Researcher: The target is an SMI1/KNR4 family protein from Treponema.

Target sequence: MKRIYIDCIKHFHNRQRPNKILKDTVTSYYIEQGLSLPEGYHELIYDYSKIDINTVDDDMLACMYWDCPILSDEFICYCLPRFLIKVLEDGSDYCLFIRLNEFNFEELSYNDCNILLRLIKEMSVDEELIIENKGN

Starting minibinder: SEERLVDRFLDPAVPAMRRGRVARRLKLVLSLRNPARGLEVFGDPQRSDNSKADELEAIADELRRAYEAGDMTPALRAKAAEVYELYRDAFGN

Predicted structure:
């Protein structure tokens, strides 16, 4: 069980922080409606633009877990080694599991897709949470 | 089961609840992921009206203390389920 977590940590280790922080789709409603972005949006982008995933403390890492629904696939991959270390320490992976099922696997390399799908399968806790994405 | 899912939700939520970021972060995340639901729960996302977020933060503090002490009553579990549902709305499930 823990082997795939370790393999995934090694696979994604030392990636550069991507420029793309958030999913493309999270601003669409506001742009299409001609509305200003929500309060806190620009502060969040600024804060994430300065993150070094290797030095964030555990409290910030936990908060980043809550941001998973809006983070880009690229940024999740950047954070993934530290997220997985925290899962191994605390034993809970629910937020990360849900987010990993939202990946656009068609845009991933074969090796990235393969290891993420193996990780998702291992993270499954019962048959009711069947992984819907099948990958390439 | 739903009870087991709420318990699994609480484990990773406790550190975030301890930092007081749960409600304000949820407001931003929900407003971006599900604007209609965010508007319904938190009101206008462009304004600094944090009254609902402050209310949820007080709930998060109560949940954190109860969870760490092992004193999760049925009433507190119902409150945790409400926070969990908002988080599920942010994920689109």

Modeller: Every structure and binding outcome here is predicted from a modelled interface, not measured.

Researcher: The first variant is R4Y+R8W+A90L. Binder Arg8 rests on target Tyr94, binder Ala90 grazes target Pro69, and binder Arg4 has no steady partner. What happens?

Modeller: Computed binding goes down sharply, and no reliable pose emerges. The bulky hydrophobic replacements may fit poorly, but no single swap can be blamed.

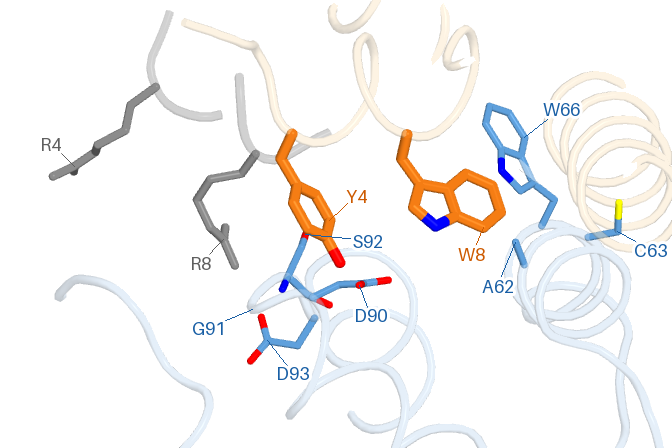
R4Y+R8W overlaid on the starting pose near target Trp66 and Asp93, with old side chains gray, new ones orange and target residues blue. Throughout, dashed lines are the polar contacts of just the one model drawn; some don't hold up in repeat predictions, and the text doesn't count them.

Researcher: What about R18Y+R33A+P35H? Binder Arg33 forms a salt bridge with target Glu102 and hydrogen-bonds to the target's Pro69 backbone. Binder Pro35 lies against target Tyr29 and Tyr30, while binder Arg18 makes no steady contact.

Modeller: It is predicted to bind far worse, with no dependable placement. Alanine can make neither of arginine's polar interactions, which plausibly contributes.

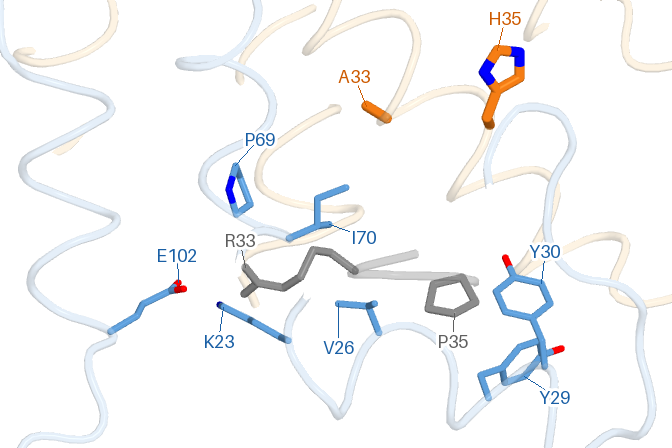
R33A+P35H overlaid on the starting pose near target Tyr29, Tyr30, Pro69 and Glu102.

Researcher: In F9W+R25E+R88K, binder Phe9 starts against target Trp66, binder Arg25 pairs with target Asp67, and binder Arg88 brushes target Tyr94. How does it fare?

Modeller: Predicted affinity falls steeply, and the pose is uncertain. A likely factor is that R25E replaces a salt bridge with repulsion between acids.

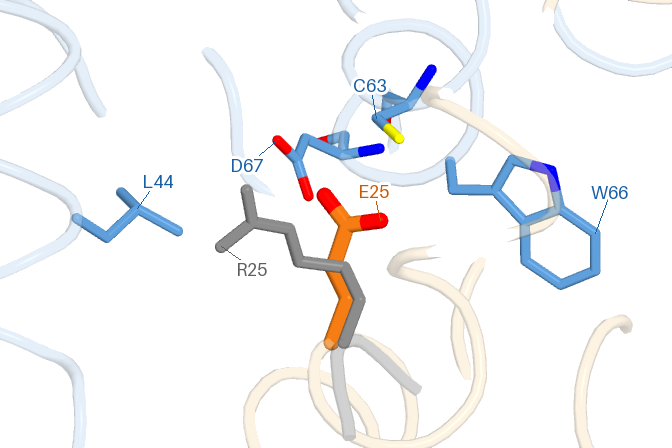
R25E overlaid on the starting pose near target Trp66 and Asp67.

Researcher: And F9Y alone, changing the ring that meets target Trp66?

Modeller: It is predicted to be neutral, so the starting design remains the current lead. Binder Tyr9 lies against target Tyr94 instead, and binder Tyr87 loses target Cys95. One aromatic contact seems to substitute for another.

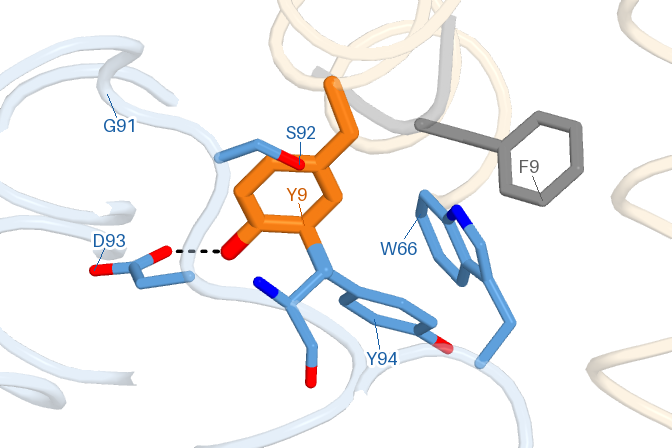
F9Y beside target Trp66 and Tyr94.

Researcher: Next is R21L+L32Q+N50H. Binder Leu32 nestles among target Val26, Pro38, Tyr41 and Ile70. Binder Arg21 touches target Cys63, and binder Asn50 just reaches target Glu39.

Modeller: This variant is far inferior by the score and has no trustworthy pose. Putting polar glutamine in a hydrophobic pocket is probably costly, though the other swaps may contribute.

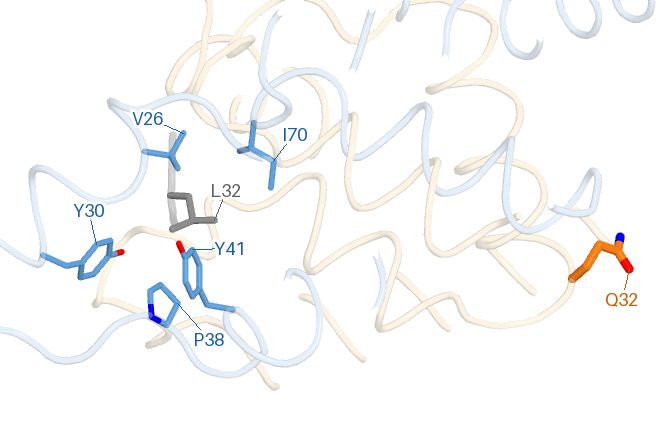
L32Q overlaid on the starting pose among target Val26, Pro38, Tyr41 and Ile70.

Researcher: What does Q46D+Y84S+Y87F do? The binder's Gln46, Tyr84 and Tyr87 hydrogen-bond to the target's Ser36 backbone, Tyr94 and Tyr65 backbone, respectively.

Modeller: Computed binding is about unchanged, and the swaps are not kept. Binder Asp46 bonds to both backbone and side chain of target Ser36, while binder Ser84 and Phe87 lack steady contacts. The pose shifts, bringing binder Leu39 against target Tyr29 and Leu35, which may help offset the losses.

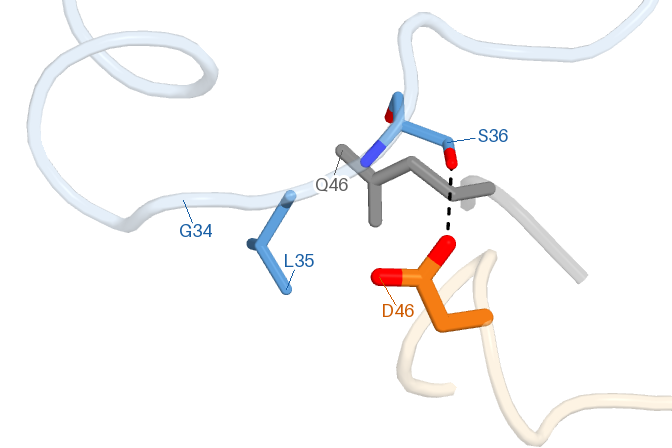
Q46D near target Leu35 and Ser36, with the old binder overlaid on the new pose.

Researcher: Consider A16V+V22I+L28Y. Binder Ala16 and Val22 both touch target Trp66, and binder Leu28 fits against target Pro38, Gly40, Tyr41 and Leu44.

Modeller: The combination is predicted to be strongly deleterious, leaving the placement unresolved. Every swap adds bulk at an existing contact, so crowding is a reasonable guess.

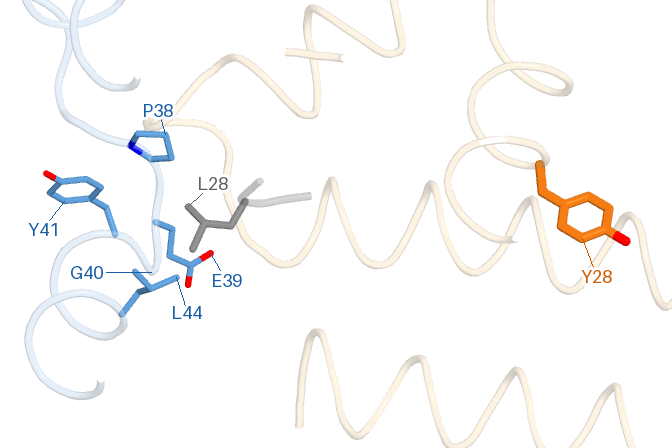
L28Y overlaid on the starting pose near target Pro38, Gly40, Tyr41 and Leu44.

Researcher: How about L32V+R33W+P45F? Besides the binder's pocket leucine and the arginine paired with target Glu102, it changes binder Pro45, a loop residue on target Tyr30 and Pro38.

Modeller: Predicted affinity falls a long way, with no credible pose. Valine may underfill the pocket, and tryptophan cannot supply the salt bridge.

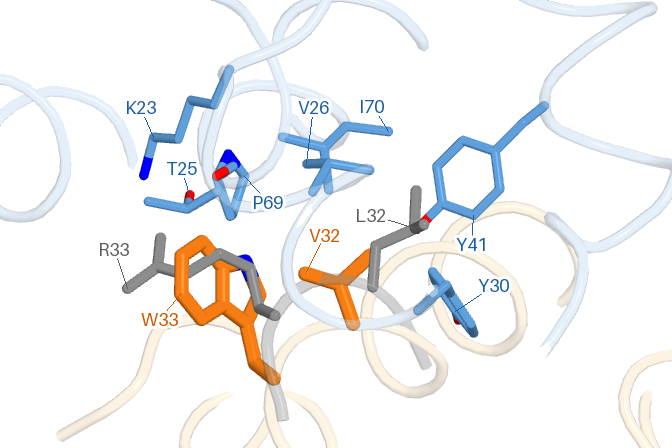
L32V+R33W near target Val26, Tyr41, Pro69 and Ile70.

Researcher: R21M+L32F+R33Q changes that same pair in the binder's second helix, plus the arginine touching target Cys63. What is the result?

Modeller: Computed binding again drops heavily, and no contacts can be assigned reliably. Phenylalanine may be the wrong shape for the pocket, while glutamine lacks a charge to complement target Glu102.

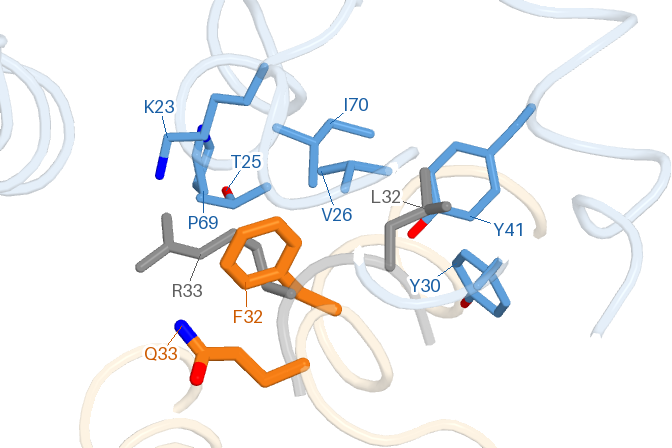
L32F+R33Q near target Lys23, Val26, Tyr41 and Ile70.

Researcher: Then P15K+R25H+Y84N. Binder Pro15 skims target Ala62, binder Arg25 has its salt bridge to target Asp67, and binder Tyr84 bonds to target Tyr94.

Modeller: It is predicted to bind about as well, and the current lead stays. Binder His25 hydrogen-bonds to target Asp67, binder Lys15 forms a salt bridge with target Asp90, and binder Asn84 has no steady partner. Gains and losses may cancel.

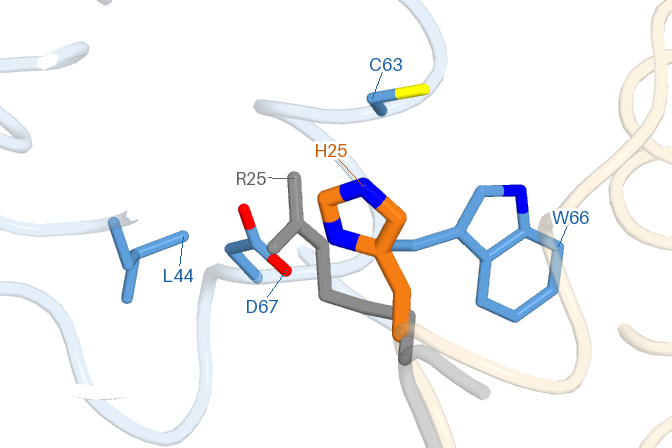
R25H beside target Cys63 and Asp67.

Researcher: What of L28I+P35L+S48N? Binder Leu28 sits by target Tyr41 and Leu44, binder Pro35 meets target Tyr29 and Tyr30, and binder Ser48 hydrogen-bonds to target Glu39.

Modeller: By the score it is greatly inferior, without a settled pose. Isoleucine branches closer to the backbone than leucine and might fit badly, but its effect is not isolated.

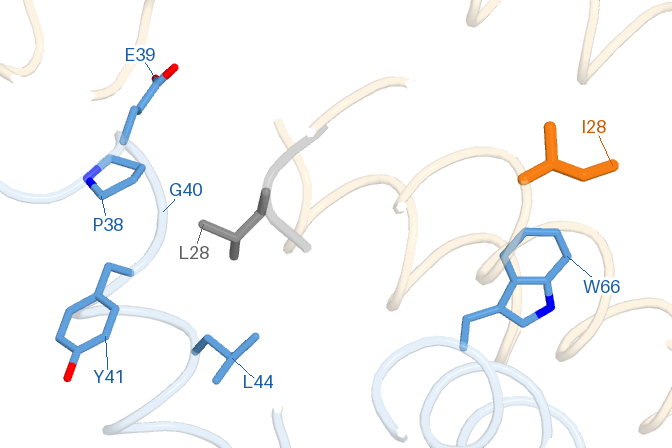
L28I overlaid on the starting pose near target Pro38, Tyr41 and Leu44.

Researcher: R8I+F9I+R25D replaces the binder residues touching target Tyr94, Trp66 and Asp67, respectively. How does that compare?

Modeller: It is predicted to bind much worse, and its placement is unclear. As with R25E, an acid would face target Asp67, and losing the binder's Phe9 ring may add to the cost.

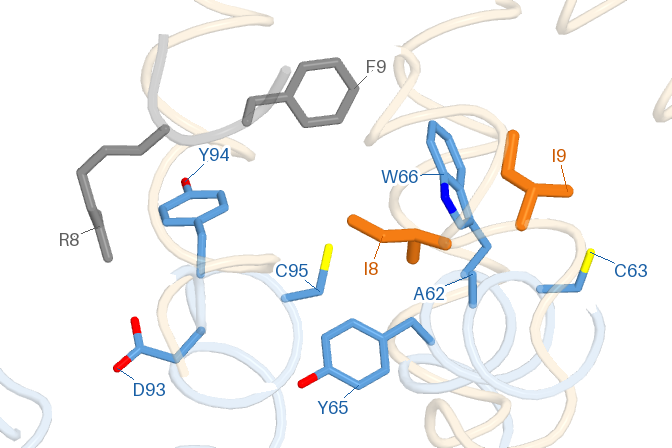
R8I+F9I overlaid on the starting pose near target Trp66 and Tyr94.

Researcher: And R25K+P35A+N93E? Binder Arg25 pairs with target Asp67, binder Pro35 meets target Tyr29 and Tyr30, and the binder's terminal Asn93 grazes target Ile98.

Modeller: Predicted affinity falls sharply, with no reliable complex. Lysine keeps the charge, and histidine is tolerated there in another variant, so the cause may lie with the other swaps.

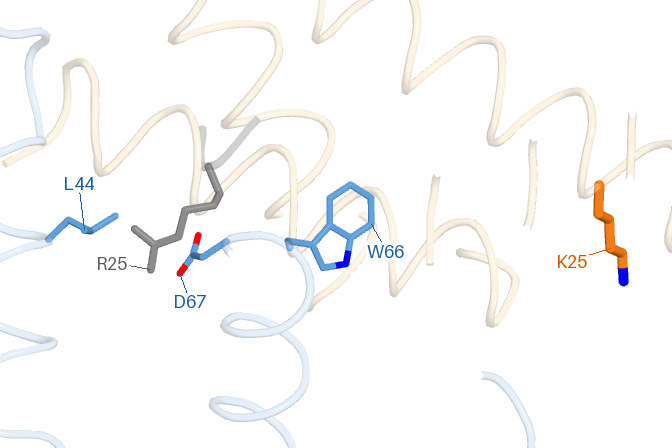
R25K overlaid on the starting pose near target Leu44, Trp66 and Asp67.

Researcher: L32N+P45I+F91M changes the binder's pocket leucine, its proline on target Tyr30 and Pro38, and its Phe91, which covers target Pro69, Ile98 and Arg99. What follows?

Modeller: Computed binding goes far down, and no convincing pose appears. Asparagine, like glutamine, probably suits the hydrophobic pocket poorly, though both loop swaps could also matter.

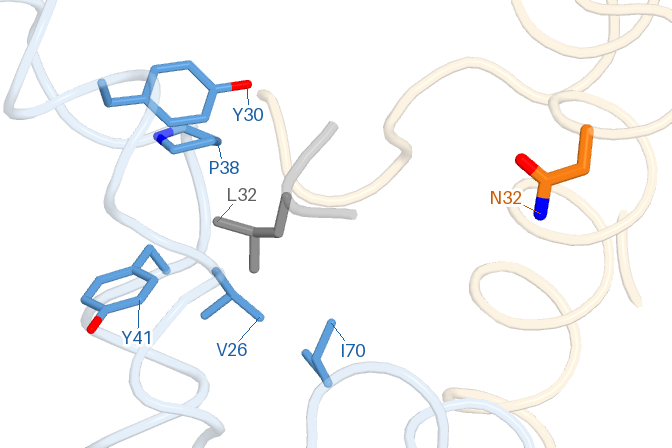
L32N overlaid on the starting pose among target Val26, Pro38, Tyr41 and Ile70.

Researcher: What about L39R? Binder Leu39, in the third helix, has no steady target contact.

Modeller: Predicted affinity rises, and this variant becomes the current lead. Binder Arg39 hydrogen-bonds to target Tyr29, apparently because the longer, polar side chain offers a donor that leucine lacks. Elsewhere, binder Pro15 and Ala16 settle against target Ala62, with Ala16 also meeting target Cys63.

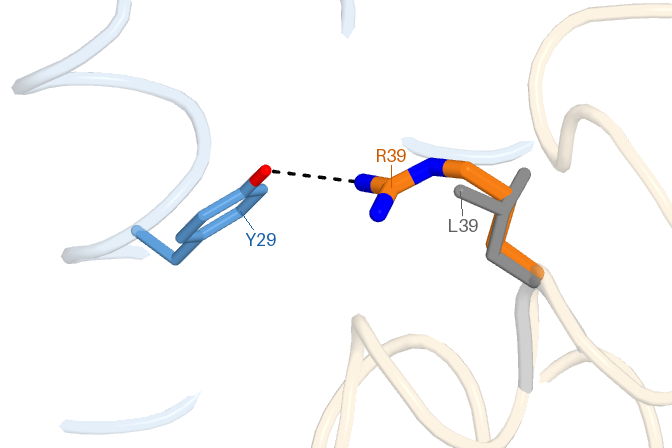
L39R beside target Tyr29.

Researcher: On that lead comes A16K+L28N+R88D. Binder Ala16 touches target Ala62 and Cys63, binder Leu28 covers the patch around target Tyr41, and binder Arg88 now rests on target Ile98.

Modeller: It is predicted to bind worse. The pose shifts, and binder Lys16 reaches target Trp66 and Cys95, but binder Asn28 only skims target Gly40 and Leu44, and binder Asp88 has no steady partner. Lost hydrophobic packing may outweigh the gains.

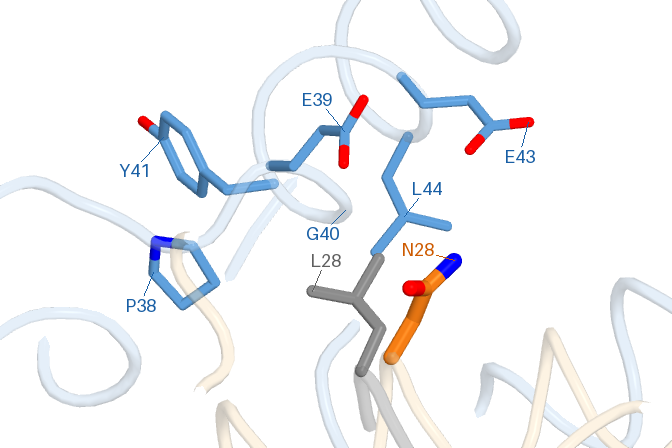
L28N near target Gly40, Tyr41 and Leu44.

Researcher: Next is P12A+A60L+G92P. Binder Pro12 touches target Tyr65 and Ser92, binder Gly92 makes a backbone hydrogen bond to target Glu102, and binder Ala60 has no steady target contact.

Modeller: The set is predicted to be beneficial and joins L39R in the current lead. Binder Ala12 keeps target Tyr65, binder Pro92 merely brushes target Glu102, and binder Leu60 stays off the interface. Binder Arg4 gains target Ile130, but the contacts do not clearly explain the improvement.

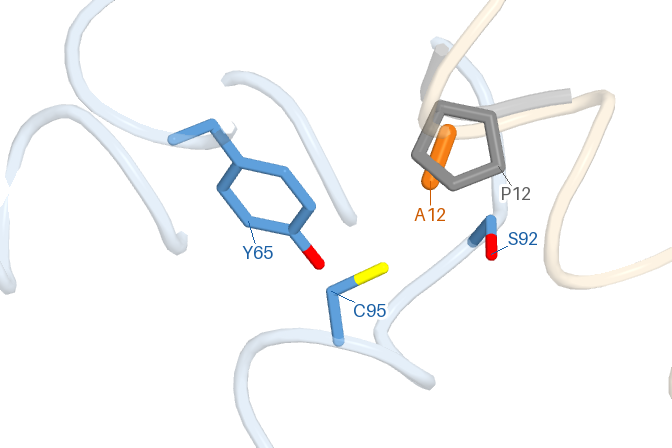
P12A near target Tyr65, Ser92 and Cys95.

Researcher: How does L32V+Y87T+F91V do? Binder Leu32 fills its pocket, binder Tyr87 bonds to the backbone of target Tyr65 and Trp66, and binder Phe91 spans target Pro69, Ile98, Arg99 and Glu102.

Modeller: It is far inferior to the current lead by the score. Binder Val32 touches target Val26, Tyr29 and Tyr30, losing Pro38, Tyr41 and Ile70. Binder Thr87 retains only target Trp66, and binder Val91 only target Ile98. The smaller side chains probably leave these surfaces underpacked.

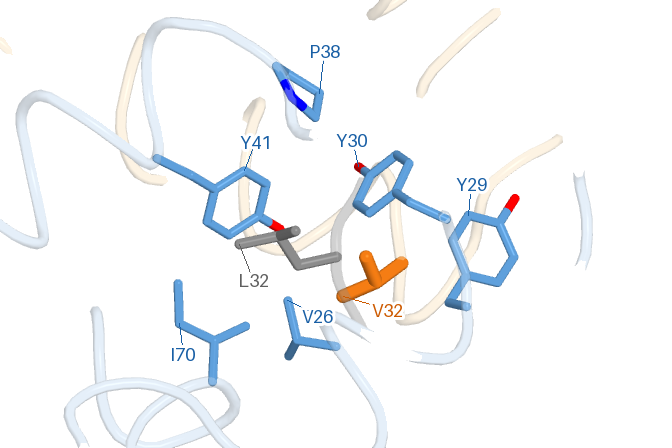
L32V among target Val26, Tyr29, Tyr30 and Tyr41.

Researcher: And P45L+R47M+Y87W? Binder Pro45 rests on target Tyr30 and Pro38 and shares a backbone hydrogen bond with target Glu39, which binder Arg47 grazes. Binder Tyr87, besides its hydrogen bonds, touches target Trp66, Pro69 and Cys95.

Modeller: Computed binding goes up, and all three swaps are kept. Binder Trp87 lies against target Tyr65 and Trp66 and bonds to the latter's backbone. Binder Leu45 hardly reaches target Tyr30, binder Met47 has no steady partner, and binder Leu5 gains target Cys95 and Glu127. The broad indole ring may suit this aromatic patch, although no variant isolates it.

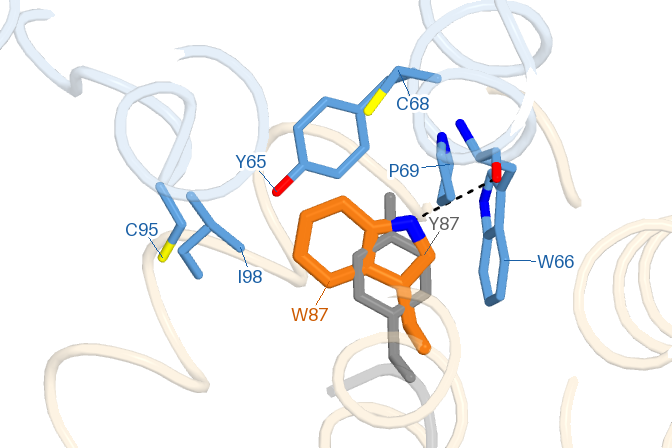
Y87W beside target Tyr65, Trp66 and Pro69.

Researcher: Which design is best overall?

Modeller: The one carrying P12A+L39R+P45L+R47M+A60L+Y87W+G92P. It is predicted to bind far better than the start, and its interface is modelled with confidence.

Final sequence: SEERLVDRFLDAAVPAMRRGRVARRLKLVLSLRNPARGREVFGDLQMSDNSKADELEAILDELRRAYEAGDMTPALRAKAAEVYELWRDAFPN

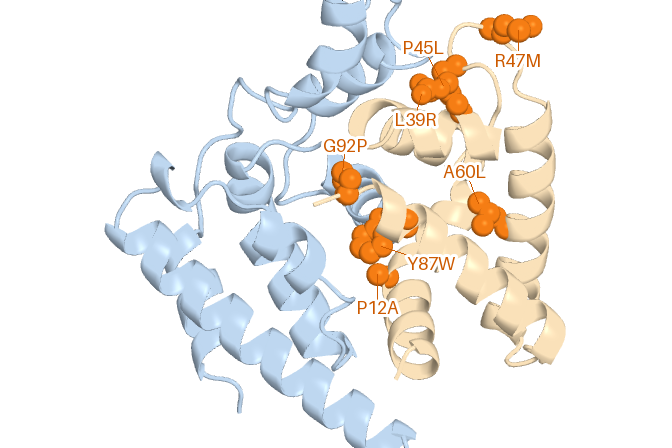
The final complex, with the target pale blue, the binder pale orange and side chains that differ from the start as orange spheres.

Researcher: What does this target want from a binder?

Modeller: The predictions favor leucines at binder positions 28 and 32, filling the hydrophobic surface around target Pro38, Tyr41, Leu44 and Ile70. Flanking them, binder Arg25 and Arg33 pair with target Asp67 and Glu102, although a hydrogen-bonding histidine at 25 is tolerated in one combination.

They also favor aromatic side chains at binder positions 9 and 87, against target Tyr65 and Trp66, and at binder position 91, over target Pro69 and Ile98. Arginine at binder position 39, reaching target Tyr29, is the only gain traced to a single swap. Binder Tyr84 appears dispensable, and binder Pro45 replaceable.

The predictions argue against acids at binder position 25, removing the positive charge at 33, polar or reshaped side chains at 28 and 32, and shrinking 87 and 91 together. Those warnings come from combined swaps, so each position's share remains an inference.